# Reading a nanobody interface on a carrier domain

The target is a carrier domain-containing protein from Flavobacteriaceae: MQTETDTKTKVKNYIIESTFDDVEKIKDDTLIFEEGILDSMGLLFLIEFLQEEFNLTTSDEELVVENFQSINNIIAFIESKM

The starting binder is a nanobody: DVQLVESGGGLVQPGGSLRLSCAASGFINLILTMGWFRQAPGKEREFIGAISLVFGNTYYAVSEKGRFTISRDNSKNTLYLQMNSLRPEDTAVYYCAASRSIANYDDEENYNYWGQGTLVTVSS

Folding the sequences together gives this model.
């Protein structure tokens, strides 16, 4: 079973659904916060998505932009907790 | 980059009130916490209070109980510090700061971006 592929697909789809911007602009290394795709409210909703899809919780110490700044970073964060 | 600009400082009599503003601009989506600090002449910078932009919680230094209130206006990306019952010892340069993290909100080392400060003088 390739959980990494499933994880990337779910995260990428979530980020794409979170924006009305051009889908071609969203690469795996796109800086989501600097590009305006997410902000602090968006991070709250992303945390809720992670809980629902991956049964993950986040601590206050983990709530730093660097953990969620791209699809690649979000995938790495998810995998570090599994 | 993120830029923070404070305003609203000035001369006020003891017992008076002031409201400070901090306007945030640039890559403000990076900001998860905003805070207020102050530095009186010859003293270390001290924490006044902060707000989490993720959860909306406000936090205050124990020494500032009941006199100071932090609020924000999301539509203007502006943080406010309402200061009441001002005393001469409140004379200081007041700084707005912002962090990419919500933890350790009372530790100035965890703040990534700082304004230039606004002077508040409380004097007869």

The target site is mostly helical, with hydrophobic residues (F33, L43, L44, L63, V64, V65) among acidic ones (E34, D39, D60, E61, E66). The binder meets it with three loops, CDR1, CDR2 and CDR3. All structures and outcomes here are computed predictions, not laboratory measurements.

Each trial mutates the parent sequence, meaning the best binder so far, and its mutations are carried forward only where stated. Numbering is sequential along each chain, not an antibody scheme.

## Contacts across the three loops

Q: In CDR2, the L53 backbone hydrogen-bonds to target S40, and F55 rests against target L44 and L63. Suppose L53H+F55I were present. Would the nanobody become a poorer binder?

A: Yes, a far poorer one in the prediction, with no reliable binding pose. Isoleucine may not cover the hydrophobic patch as the ring does, though neither mutation is tested alone.

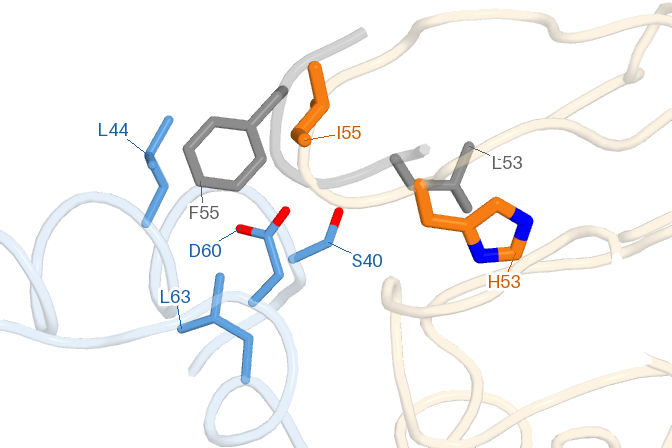
L53H and F55I near target S40, L44 and L63, with old side chains gray, new ones orange and target residues blue. In every panel, a dashed line is a polar contact in that particular model; the description keeps to bonds found in a majority of the models.

Q: L30 in CDR1 touches target E34. In CDR3, R100 lies against target V65 and forms a salt bridge with E66, while A103 touches target E61. True or false: L30R+R100E+A103S binds less tightly than the parent sequence.

A: True, predicted binding is weaker, and the pose is uncertain. One plausible cause is that R100E puts a negative charge beside target E66.

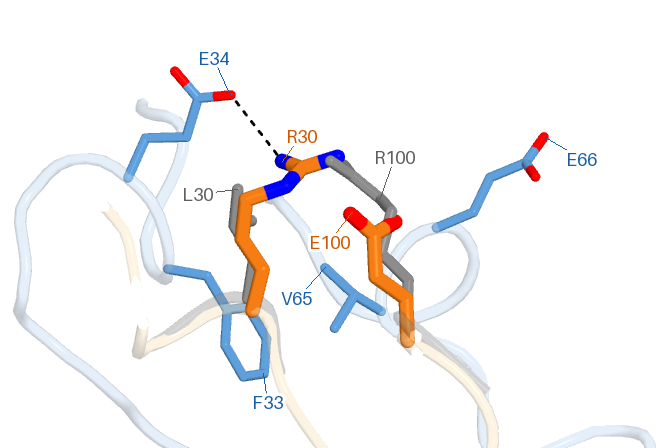
L30R and R100E near target F33, E34, V65 and E66.

Q: L53W+F55W places two tryptophans where CDR2 meets target S40, L44 and L63. What does this do to binding?

A: It greatly impairs predicted binding, leaving no dependable pose. Position 55 stays aromatic, so the added bulk may be the problem.

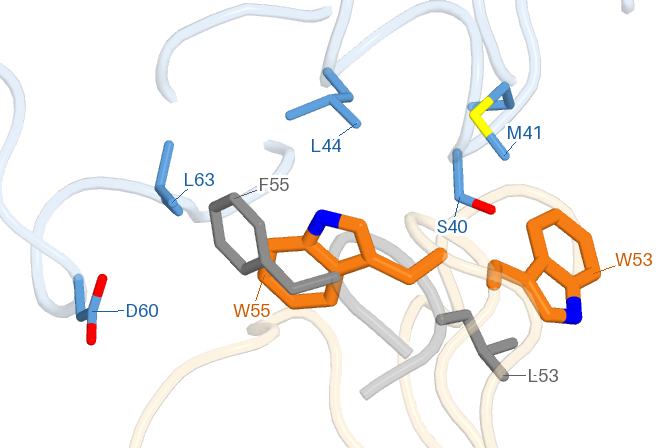
L53W and F55W near target S40, M41, L44 and L63.

Q: In CDR1, N29 hydrogen-bonds to the target F33 backbone and touches L38 and D39, while L32 sits against target S40, L43, V64 and V65. A103 meets target E61. Does N29Q+L32I+A103N enhance binding?

A: No, modelled binding is greatly diminished, and the complex is poorly defined. Even conservative changes in length or branching may spoil a close fit.

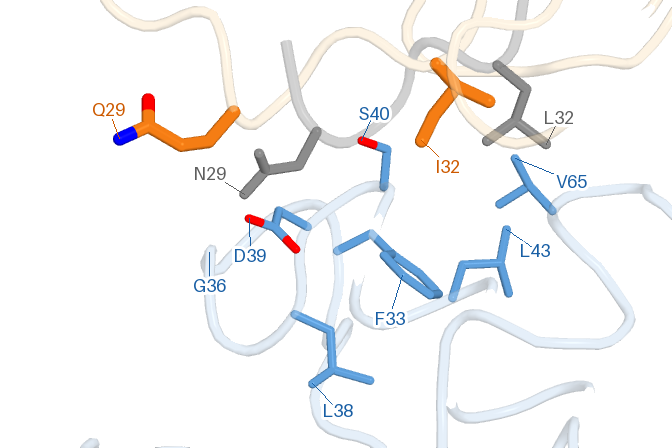
N29Q and L32I near target F33, D39, S40, L43 and V65.

Q: N29, L53 and A103 contact target F33, S40 and E61, respectively. Does N29G+L53V+A103Y leave binding unchanged?

A: No, predicted binding drops steeply, without a trustworthy pose. Glycine removes the amide side chain, and tyrosine may crowd the target's acidic edge.

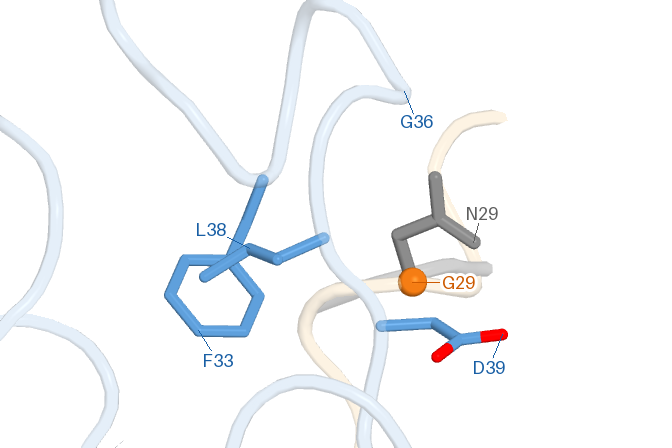
N29G laid onto the parent sequence's pose, near target F33, L38 and D39.

Q: N29 contacts target F33, L38 and D39, L30 touches target E34, and S101 in CDR3 touches target V64. With N29S+L30N+S101G, would the nanobody become a poorer binder?

A: No, it is predicted to be a better one, and it becomes the parent sequence. S29 keeps only target D39, N30 grazes target F33, E34 and V65, and G101 skims target L63 and V64. These lighter contacts do not explain the gain, although glycine may let CDR3 settle more comfortably.

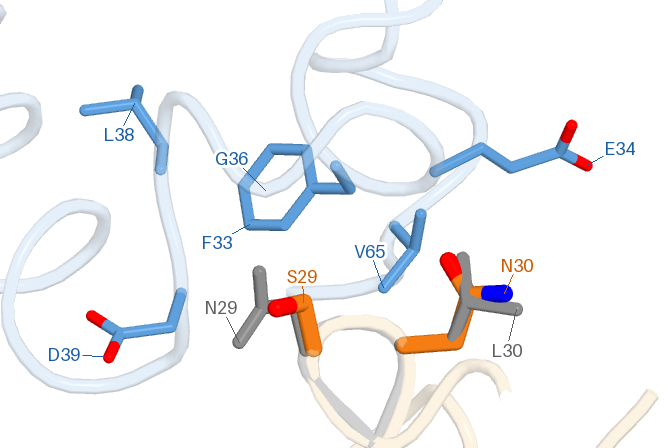
N29S and L30N near target F33, E34, D39 and V65.

Q: S29 touches target D39, and V54 in CDR2 lies against target S40 and L44. True or false: S29H+V54Y binds less tightly than the parent sequence.

A: True, much less tightly in the model, which finds no convincing pose. Both mutations introduce rings where space may be limited.

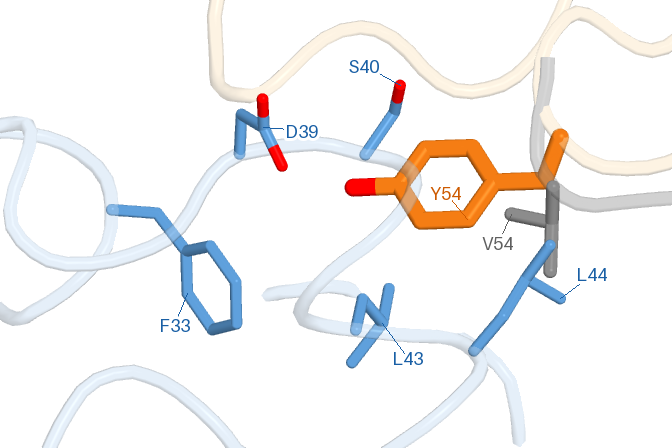
V54Y near target D39, S40, L43 and L44.

Q: S29 meets target D39, G101 skims target L63 and V64, and A103 touches target D60 and E61. What does S29N+G101S+A103Y do to binding?

A: It severely impairs computed binding, and the pose is unresolved. Two mutations restore starting residues, which casts suspicion on the bulky tyrosine, but losing glycine may also matter.

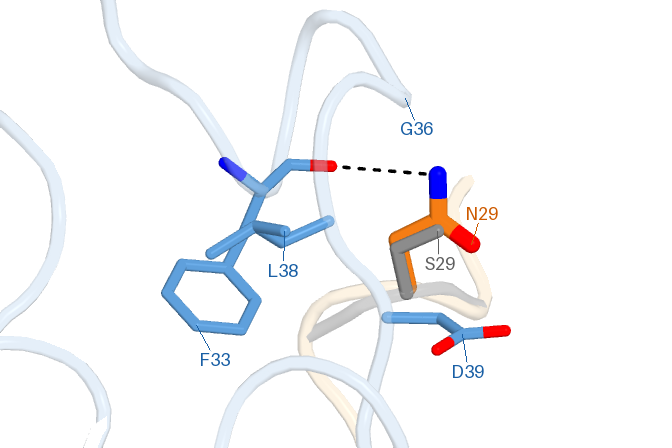
S29N near target F33, G36, L38 and D39.

Q: N30 grazes target F33, E34 and V65, and L32 sits among target S40, L43, V64 and V65. In CDR3, I102 touches target D60 and L63, sharing a backbone hydrogen bond with the latter. Is binding enhanced by N30F+L32M+I102L?

A: No, it is predicted to fall sharply, with no reliable placement. Positions 32 and 102 remain hydrophobic, so shape may matter there, though the new ring at 30 could also interfere.

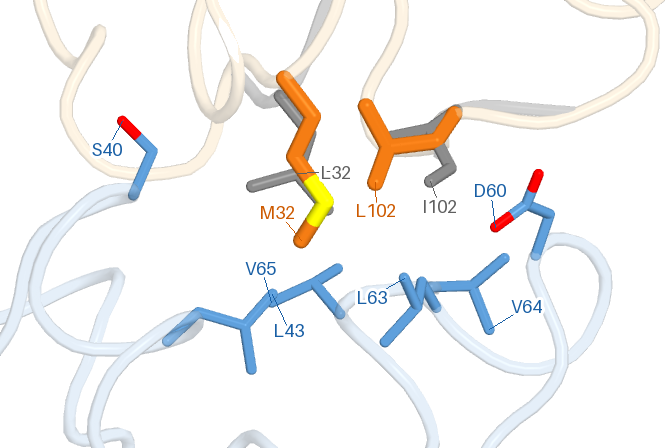
L32M and I102L near target L43, D60, L63 and V64.

Q: S29 lies beside target D39, and V54 beside target S40 and L44. Does S29Y+V54Y leave binding unchanged?

A: No, expected binding goes far down, and no clear pose emerges. Both variants with V54Y fare badly, but both also put a ring at 29, so either site could be crowded.

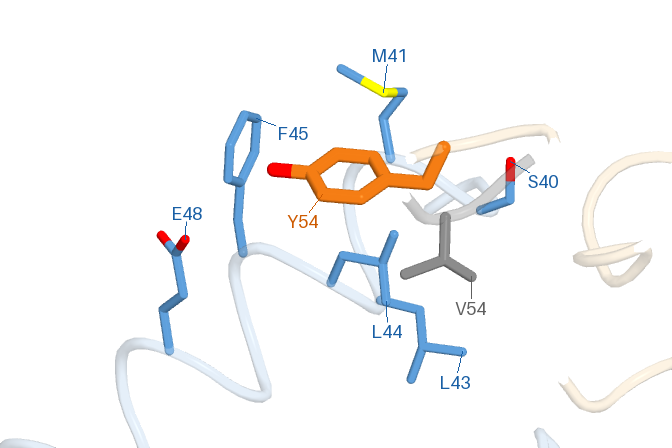
V54Y near target S40, M41, L43 and L44.

Q: S29 touches target D39, N30 brushes target F33, E34 and V65, and G101 skims target L63 and V64. Suppose S29T+N30D+G101A were present. Would binding be poorer?

A: Yes, far poorer by prediction. Yet T29 keeps target D39 and hydrogen-bonds to the F33 backbone, D30 meets target V65, and A101 meets target V64. The contacts do not account for the loss. Aspartate may be repelled by target E34, or alanine may restrict CDR3.

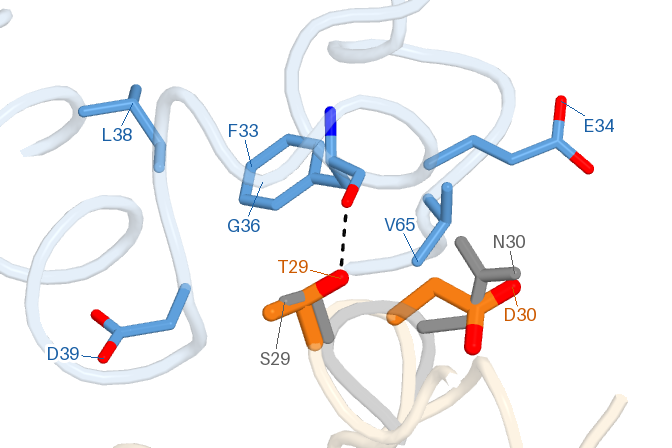
S29T and N30D near target F33, E34, D39 and V65.

## CDR2 and CDR3

Q: N57 in CDR2 has no steady target contact, I102 lies against target D60 and L63, and A103 against target D60 and E61. True or false: N57S+I102L+A103Y binds less tightly than the parent sequence.

A: True, predicted binding is much weaker, and the pose is doubtful. The CDR3 mutations are the likelier causes, since they alter direct contacts.

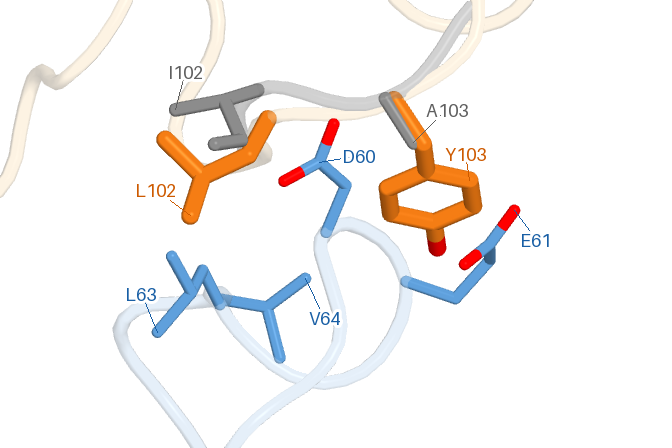
I102L and A103Y laid onto the parent sequence's pose, near target D60, E61 and L63.

Q: G101 skims target L63 and V64, next to the backbone bond between I102 and target L63. How does G101S+I102L affect binding?

A: It strongly impairs modelled binding, with no settled pose. Restricting the backbone and moving a side-chain branch may disturb this pairing. Every variant with I102L fares badly, though none isolates it.

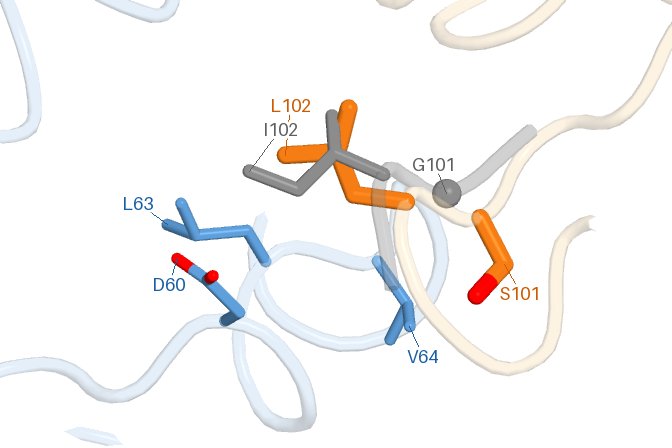
G101S and I102L near target D60, L63 and V64.

Q: L53 bonds to target S40, F55 covers target L44 and L63, and A103 touches target D60 and E61. Does L53I+F55D+A103Y enhance binding?

A: No, predicted binding is greatly diminished, and the placement is unreliable. Burying aspartate against two leucines is probably costly, and tyrosine at 103 is again a suspect.

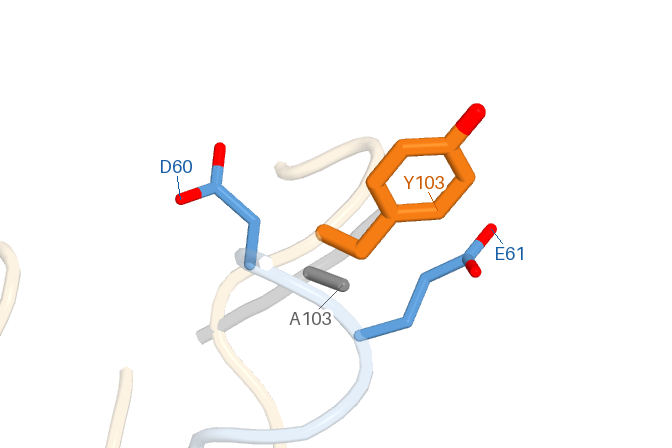
A103Y near target D60 and E61.

## CDR1 and the neighbouring loops

Q: S29 touches target D39, while E109 in CDR3 makes no lasting target contact. Does S29N+E109S leave binding unchanged?

A: No, predicted binding goes up, and this becomes the parent sequence. N29 touches target F33 and D39 and hydrogen-bonds to the F33 backbone, while R100 gains a hydrogen bond to target Q69. Removing a negative charge may also help against an acidic site. The earlier loss with S29N therefore probably reflects its companion mutations.

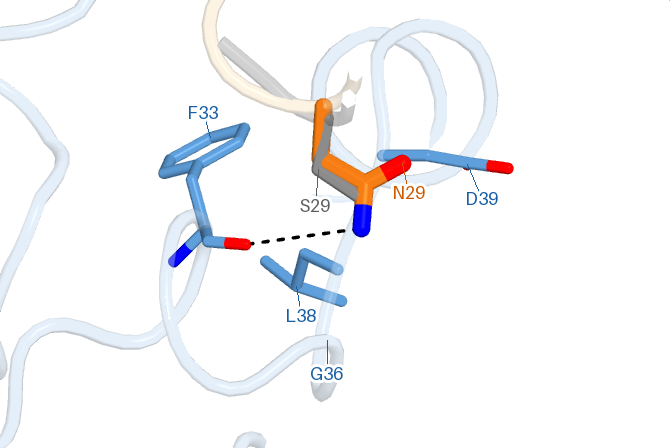
S29N near target F33, G36, L38 and D39.

Q: L32 sits against target S40, L43, V64 and V65, and L53 bonds to target S40. Would L32I+L53I make a poorer binder?

A: Yes, a far poorer one in the model, without a credible pose. Isoleucine branches closer to the backbone than leucine, which may fit badly at either position.

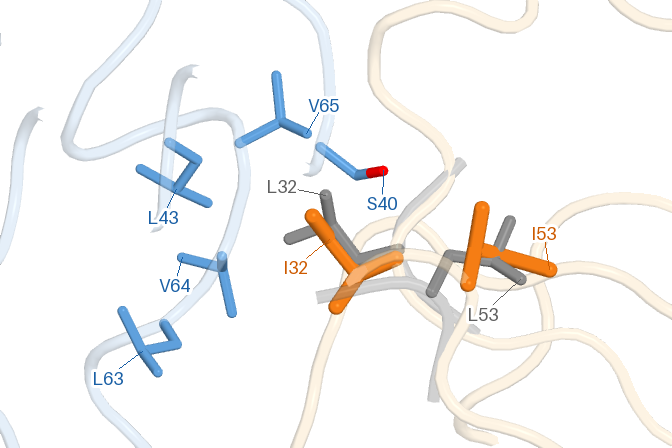
L32I and L53I laid onto the parent sequence's pose, near target S40, L43, V64 and V65.

Q: L53 bonds to target S40, and I102 contacts target D60 and L63. True or false: L53Q+I102V binds less tightly than the parent sequence.

A: False; predicted binding is roughly equal, and the parent sequence stays. Both new residues keep the old contacts, although L32 loses target S40. The bond from 53 uses its backbone, and valine retains isoleucine's early branch, which may explain the tolerance.

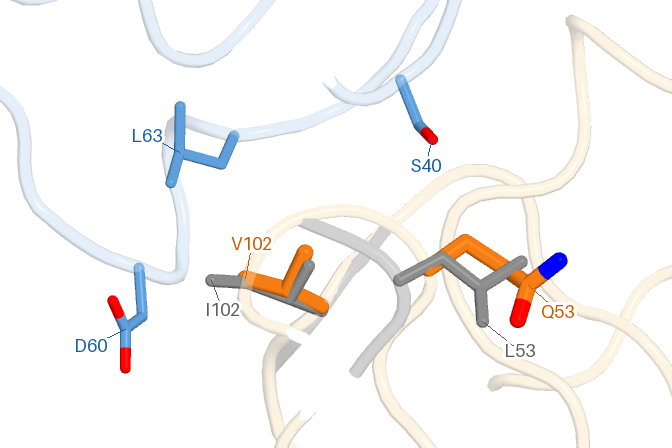
L53Q and I102V near target S40, D60 and L63.

Q: In CDR1, F27 only brushes target E34, and N30 grazes target F33, E34 and V65. What does F27K+N30L do to binding?

A: It enhances predicted binding, and both mutations are carried forward. K27 forms a salt bridge with target E34, and L30 rests against target F33 and E34. N29 gains a hydrogen bond to the target L38 backbone, while R100 loses its bond to target Q69. Charge pairing and hydrophobic contact may both contribute.

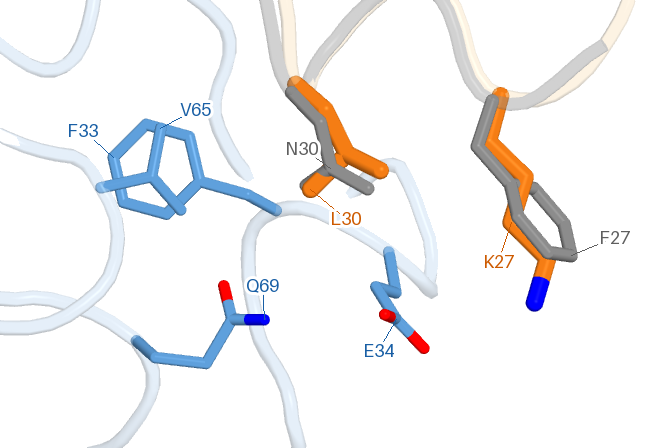
F27K and N30L near target F33, E34, V65 and Q69.

Q: I31 in CDR1 brushes target S40, L32 sits against target S40, L43, V64 and V65, and I102 meets target D60 and L63. Is binding enhanced by I31L+L32Q+I102A?

A: No, computed binding is much diminished, and the pose is uncertain. A polar residue at 32 and a shorter one at 102 probably sacrifice hydrophobic packing.

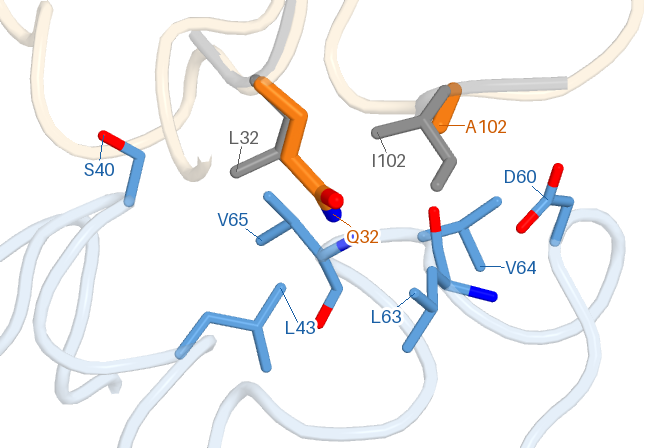
L32Q and I102A laid onto the parent sequence's pose, near target L43, D60, L63 and V64.

## The whole interface

The best design overall comes from the F27K+N30L trial: DVQLVESGGGLVQPGGSLRLSCAASGKINLILTMGWFRQAPGKEREFIGAISLVFGNTYYAVSEKGRFTISRDNSKNTLYLQMNSLRPEDTAVYYCAASRGIANYDDESNYNYWGQGTLVTVSS

It differs from the start by F27K+S101G+E109S, since positions 29 and 30 return to their starting residues. It is predicted to bind far better than the start, with a confidently modelled interface.

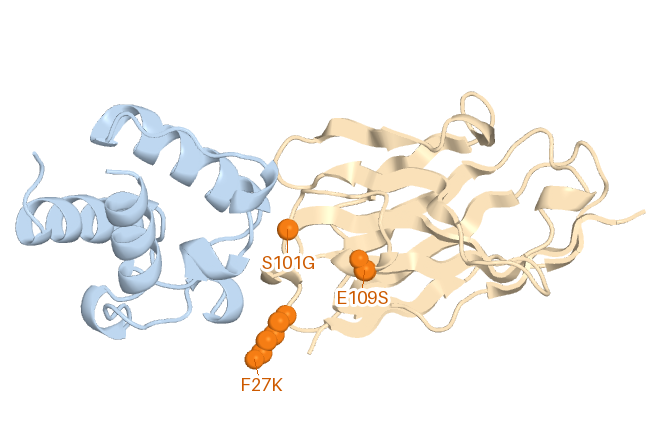
The final complex, with the target pale blue, the binder pale orange and side chains that differ from the start as orange spheres.

The predictions favor a closely fitted hydrophobic centre: L32 against target L43, V64 and V65, V54 against target L44, and F55 against target L44, I47 and L63. Position 102 suits isoleucine, with valine tolerated alongside L53Q. The backbones of binder residues 53, 100 and 102 hold target S40, V65 and L63 through hydrogen bonds.

Around that centre, they favor positive K27 and R100 opposite target E34 and E66, N29 bonding to the target backbone, L30 beside target F33, and small residues at 101 and 103. Because the mutations come in groups, individual blame is uncertain. Still, the predictions argue against acidic residues at 30, 55 or 100, rings at 29, 53, 54 or 103, leucine at 102, and replacing L32 or F55.